Interviewer: What is the target?

Designer: An acylphosphatase from Actinomycetes, paired with a 92-residue helical minibinder. All the structures and binding outcomes here come from computation, with no measurement behind them.

Interviewer: The target sequence is: MRARGSSVLSRGTAVSSRAGQQCPLARDSSSLENVPVPDAACVAKVRGRVQGVGFRWWTRDQLSRLGLTGSARNLDDGSVEVVAHGDPAAIERLLAALRGPHTPGRVDSVEVTRIPG

The starting binder is: GEKVLNKIKEIYKTSKSEEEIVKRLIKYLRKNPGAISKEDMKLIRKEIRKEAKKSGKKPKELYNETMDILFYPYYKEFGYELYFKLIDFVDQ

Where is the site?

Designer: It covers the target's Arg49, a loop from Gln51 to Gly54, the following helix with Arg56, Trp57, Trp58 and Arg60, and a second loop from Pro101 to Gly105. Binder helices 2, 4 and 5 face it. Each variant is compared with the working design, our best so far.

Interviewer: Does Tyr83Trp, in helix 5, leave predicted binding better or worse?

Designer: Worse, by prediction. Tyrosine hydrogen-bonds to the target backbone at Val53 and Gly105, linking both loops. Tryptophan keeps the Val53 bond but only rests against Gly105, and extra ring surface apparently cannot replace the hydroxyl.

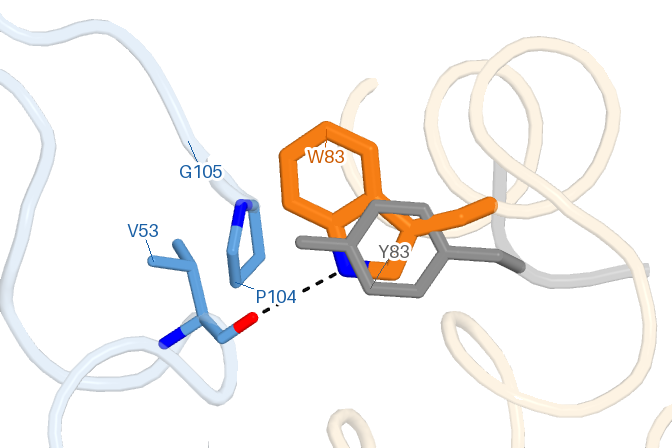
Tyr83Trp beside target Val53, Pro104 and Gly105, with the old side chain gray, the new one orange and target residues blue. Here and below, any dashes link polar atoms that lie close in one sampled model; the text counts only contacts that most of the models share.

Interviewer: Would Asp91Phe, also in helix 5, be a step backward?

Designer: Yes, predicted binding worsens greatly. Aspartate forms a salt bridge with the target's Arg49. Phenylalanine lies against Arg49 and Val53 but offers no countercharge, which probably explains the loss.

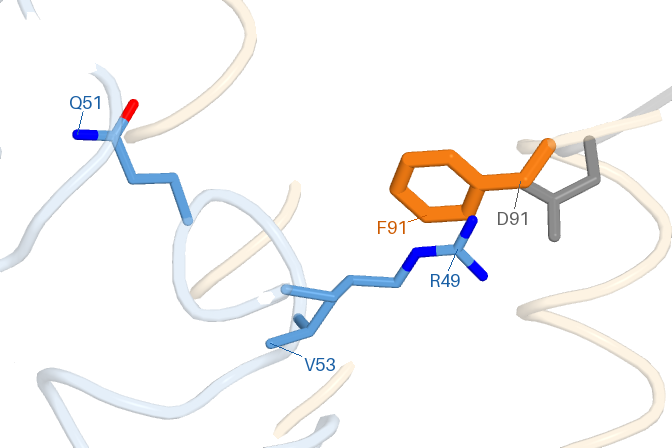
Asp91Phe with target Arg49, Gln51 and Val53.

Interviewer: Is Tyr80Glu with Ile87Leu, both in helix 5, expected to gain or lose affinity?

Designer: It is expected to gain, so this becomes the working design. Leucine keeps isoleucine's contact with the target's Val53 and also reaches Arg49. Tyr80 only grazes the target's His102, and glutamate has no stable partner here. The wider packing may help, but neither mutation is tested alone.

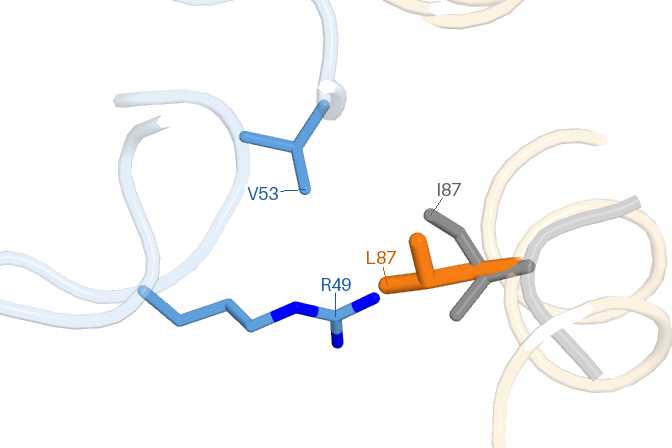
Ile87Leu with target Arg49 and Val53.

Interviewer: How does binding shift, if at all, with Asp68His and Tyr72Thr in helix 4?

Designer: Sharply downward in the prediction, with no reliable binding arrangement. Asp68 hydrogen-bonds to the target backbone at Gly52, Val53 and Gly54 and to Asn74, and pairs with Arg56. Tyr72 lies against the target's Trp57 and Trp58. Losing either the carboxylate or the ring could be responsible.

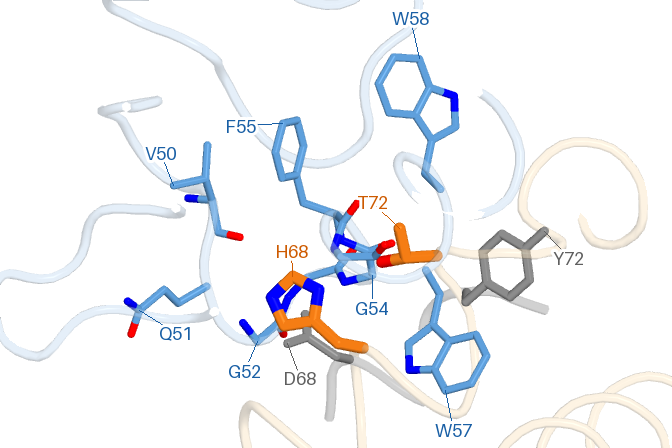
Asp68His and Tyr72Thr overlaid on the earlier pose, with target Val50 through Trp58.

Interviewer: Is Asp68Trp alone better or worse?

Designer: Far worse, as modelled, again without a trustworthy pose. A small carboxylate suits a loop presenting backbone NH groups beside an arginine. A bulky, neutral indole presumably neither fits there nor accepts those hydrogen bonds.

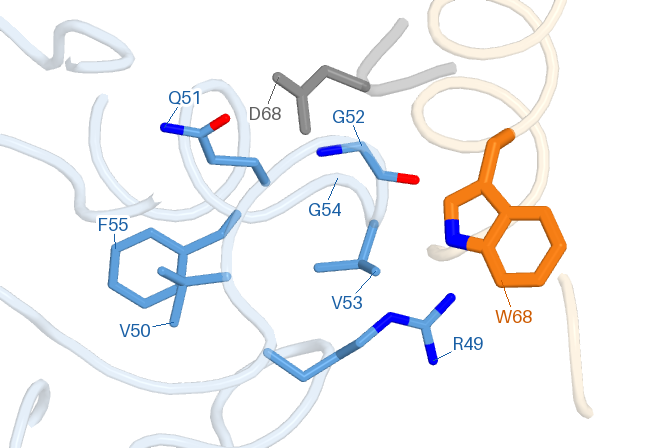
Asp68Trp overlaid on the earlier pose, with target Arg49 through Phe55.

Interviewer: Would Tyr75Thr, in helix 4, set the binder back?

Designer: No, the prediction is more like standing still, and we keep tyrosine. It touches the target's Trp58 and His102 through Pro104, with backbone hydrogen bonds to His102 and Thr103. Threonine retains only the Pro104 contact. Small packing gains at binder positions 68 and 71 may compensate, but a residue with many contacts can evidently be dispensable.

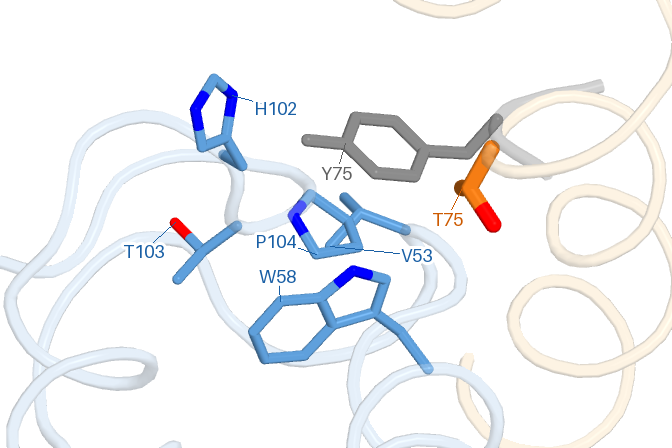
Tyr75Thr with target Trp58, His102, Thr103 and Pro104.

Interviewer: Is Glu19Trp, in helix 2, predicted to gain or lose affinity?

Designer: It is expected to lose a great deal. Both side chains lean on the target's Trp57. The binder's Asp68 loses its bond to target Asn74, while its Tyr72 gains contact with target Gly54. That suggests some repositioning, but the contacts don't explain so large a drop.

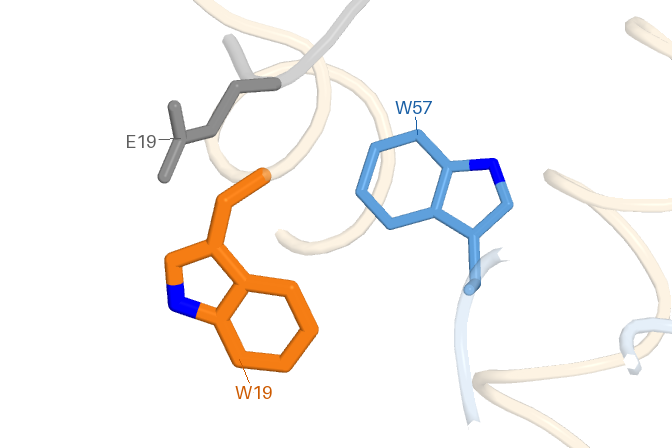
Glu19Trp with target Trp57.

Interviewer: Which way does binding move with Ile69Thr, in helix 4?

Designer: Steeply downward, by computation. Isoleucine sits against the target's Trp57, whereas the smaller, more polar threonine makes no lasting contact. That indole seems to need a hydrophobic neighbor long enough to reach it.

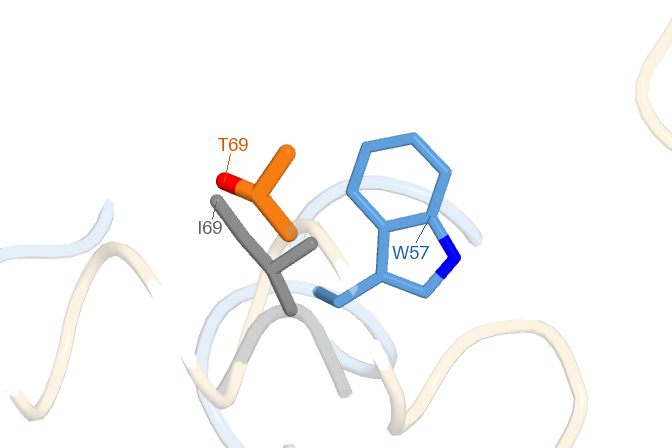
Ile69Thr with target Trp57.

Interviewer: Is the variant with Asp68Asn and Tyr72Ile predicted to bind better or worse?

Designer: Much worse in the model, which cannot place the binder with confidence. Asparagine keeps aspartate's size but lacks the charge for the target's Arg56. Isoleucine stays hydrophobic but offers the target's tryptophans no ring. Even these milder substitutions are costly as a pair, though their shares are unknown.

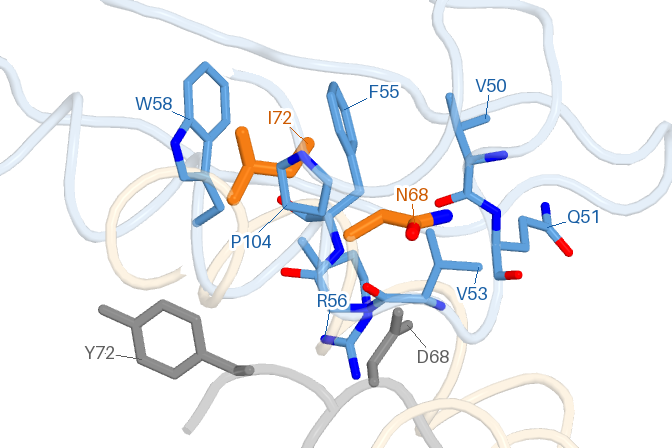
Asp68Asn and Tyr72Ile overlaid on the earlier pose, with target Val53 through Arg56 and Trp58.

Interviewer: Would Asn64Thr in helix 4, with Leu87Ala, be a step backward?

Designer: Yes, a large predicted one, and the pose becomes uncertain. Asn64 hydrogen-bonds to the target's Gln51 and touches Gly52, while Leu87 covers the target's Arg49 and Val53. Both replacements are shorter, so support for this loop may weaken in two places at once.

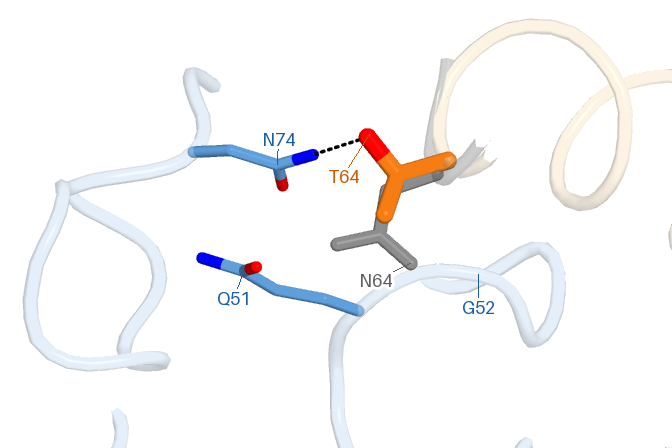
Asn64Thr with target Gln51, Gly52 and Asn74.

Interviewer: Is Tyr83Arg predicted to gain or lose affinity?

Designer: It is predicted to lose considerably. Arginine hydrogen-bonds to the target backbone at Pro101, Thr103 and Gly105, but gives up tyrosine's Val53 bond and Pro104 packing. The binder's Leu87 also leaves Val53. Taken with the tryptophan variant, this suggests position 83 should hydrogen-bond to both loops.

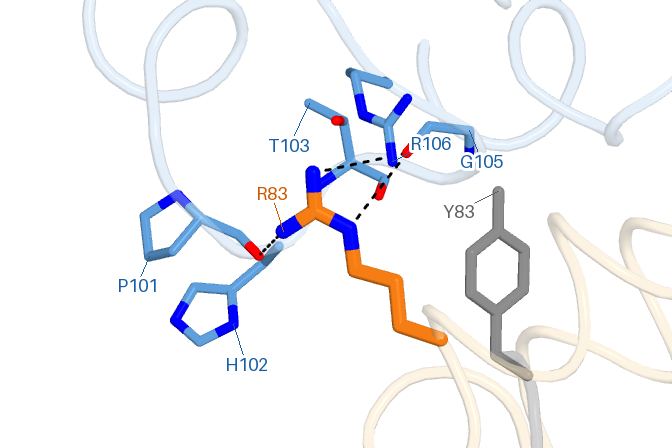
Tyr83Arg with target Pro101, His102, Thr103, Gly105 and Arg106.

Interviewer: How does binding respond to Val22Leu in helix 2, with Asn64Arg?

Designer: It shifts far downward in the prediction, and no dependable pose emerges. Val22 touches the target's Trp57, and Asn64 fits against its Gln51 and Gly52. Both replacements are larger and might crowd those spots, but I can't separate their effects.

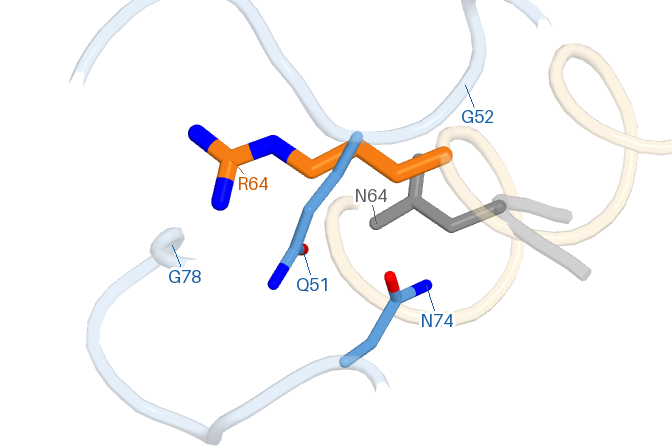
Asn64Arg with target Gln51, Gly52, Asn74 and Gly78.

Interviewer: With Glu18Val, in helix 2, is the binder expected to fare better or worse than the working design?

Designer: Far worse, computationally. Glutamate touches the target's Trp57 and forms a salt bridge with Arg60, while valine does neither. The binder's Glu19 and Val22 lose Trp57 too, so this helix appears to slip off the tryptophan.

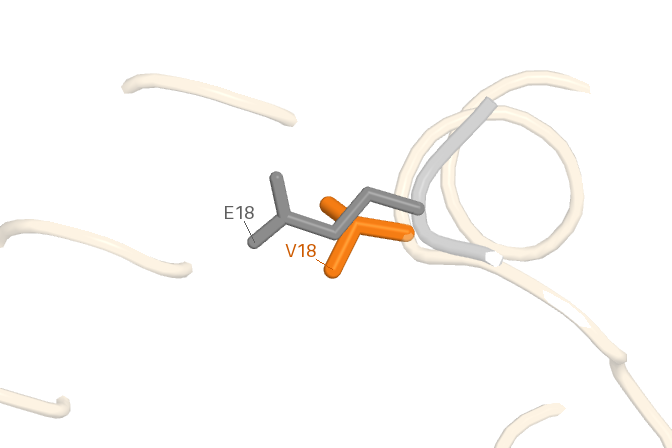
Close-up of Glu18Val on the binder.

Interviewer: Would Phe71Met, in helix 4, cost the binder ground?

Designer: No, it is a predicted step forward and joins the working design. Both residues nestle against the target's Val53. Flexible methionine might fit more comfortably, but the contacts show no clear reason for the gain.

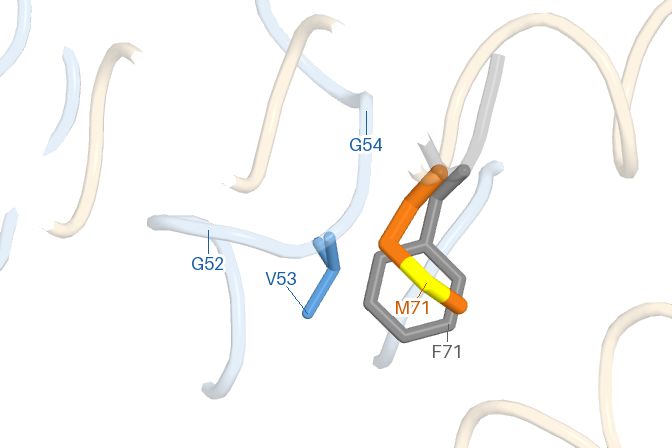
Phe71Met with target Gly52, Val53 and Gly54.

Interviewer: Is Glu18Asp, with Glu39Asn in helix 3, expected to gain or lose affinity?

Designer: Neither; predicted affinity roughly holds, so the working design stays. Position 39 has no regular target contact either way. Aspartate loses the salt bridge to the target's Arg60 but, unlike valine, still touches Trp57, which may be what counts. Binder Asp68 also loses its bond to target Asn74, so that bond looks expendable.

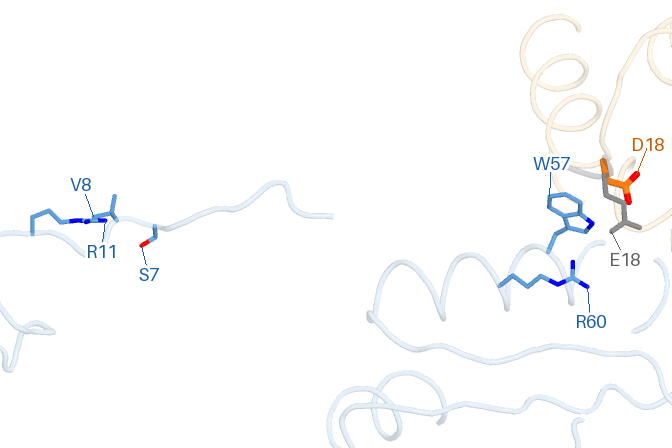
Glu18Asp with target Ser7, Val8, Arg11, Trp57 and Arg60.

Interviewer: How does binding shift with Pro73Ala in helix 4 and Phe84Arg in helix 5?

Designer: Upward, by prediction, and both are carried forward. Phenylalanine just brushes the target's Gly105, whereas arginine hydrogen-bonds to the backbone of Thr103 and Gly105. Position 73 stays off the interface, though removing proline could steady the helix. Either mutation might contribute.

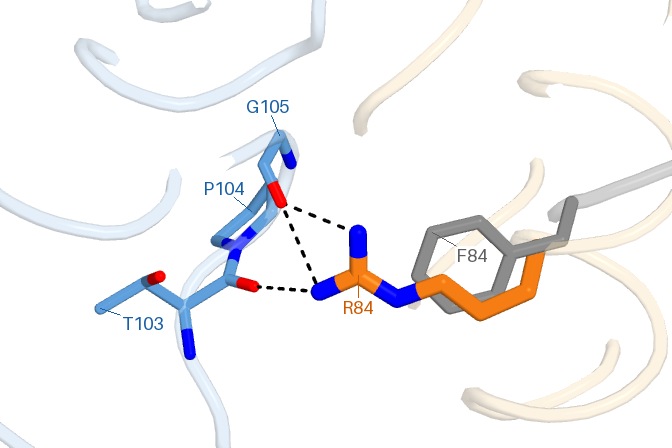
Phe84Arg with target Thr103, Pro104 and Gly105.

Interviewer: Does Arg84Lys leave modelled binding better or worse?

Designer: Neither; predicted binding looks about equal, and arginine stays. Lysine makes no persistent target contact, so arginine's backbone bonds seem unnecessary. The previous gain may instead reflect positive charge, removal of phenylalanine, or Ala73.

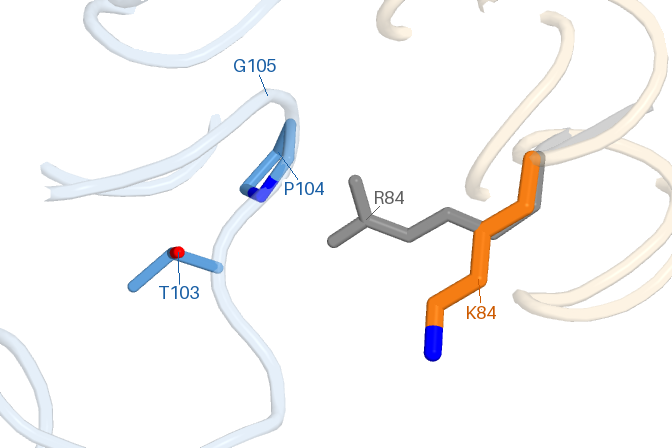
Arg84Lys with target Thr103, Pro104 and Gly105.

Interviewer: Would the reversal Met71Phe be a step backward?

Designer: No, modelled binding holds about level, and we keep methionine. Both touch the target's Val53, although with phenylalanine the binder's Tyr72 loses contact with target Gly54. Methionine's earlier advantage may therefore depend on the surrounding residues.

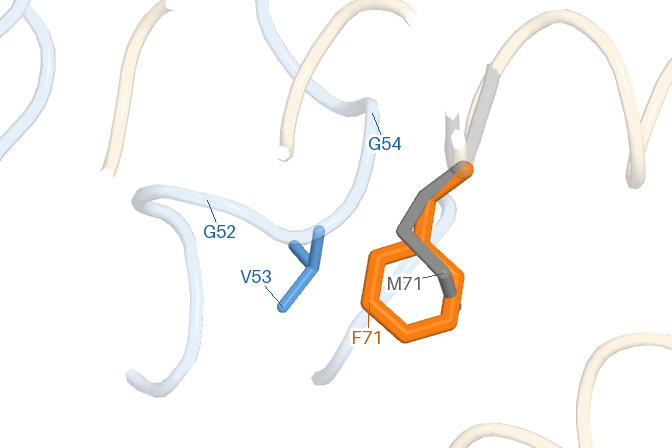
Met71Phe with target Gly52, Val53 and Gly54.

Interviewer: Which design is best overall?

Designer: The one carrying Phe71Met, Pro73Ala, Tyr80Glu, Phe84Arg and Ile87Leu. It is predicted to bind far better than the start, with a confidently modelled interface in which Glu80 now hydrogen-bonds to the target's His102.

Its sequence is: GEKVLNKIKEIYKTSKSEEEIVKRLIKYLRKNPGAISKEDMKLIRKEIRKEAKKSGKKPKELYNETMDILMYAYYKEFGEELYRKLLDFVDQ

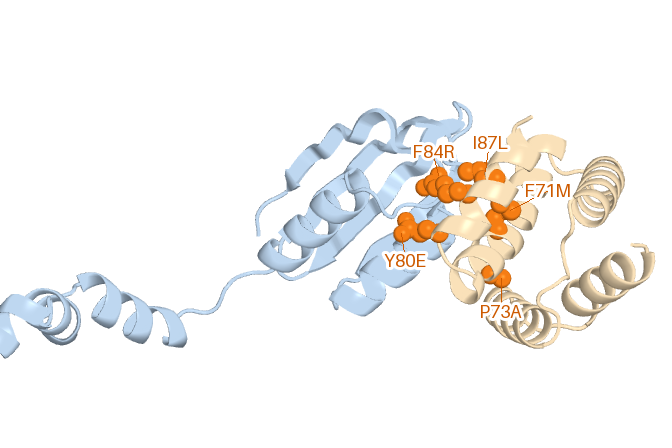
The final complex, with the target pale blue, the binder pale orange and side chains that differ from the start as orange spheres.

Interviewer: So what does this target want from a binder?

Designer: The predictions favor aspartate at binder position 68, cradled by the target's Gly52 to Gly54 backbone beside Arg56. They also favor tyrosine at 83 linking the two loops, and an acid at 91 facing the target's Arg49.

Around the target's Trp57, they favor hydrophobic Ile69 and an acidic residue at 18 that keeps contact with the ring. The target's Val53 suits methionine or phenylalanine at 71, with leucine at 87. Binder Val22, Asn64 and Tyr72 seem worth keeping, though each is changed only in a pair, while positions 75 and 84 have some latitude.

The predictions argue against bulky aromatics at 19, 68 and 91, valine at 18, threonine at 69, and trading Tyr83's link between the loops for more contacts with just one.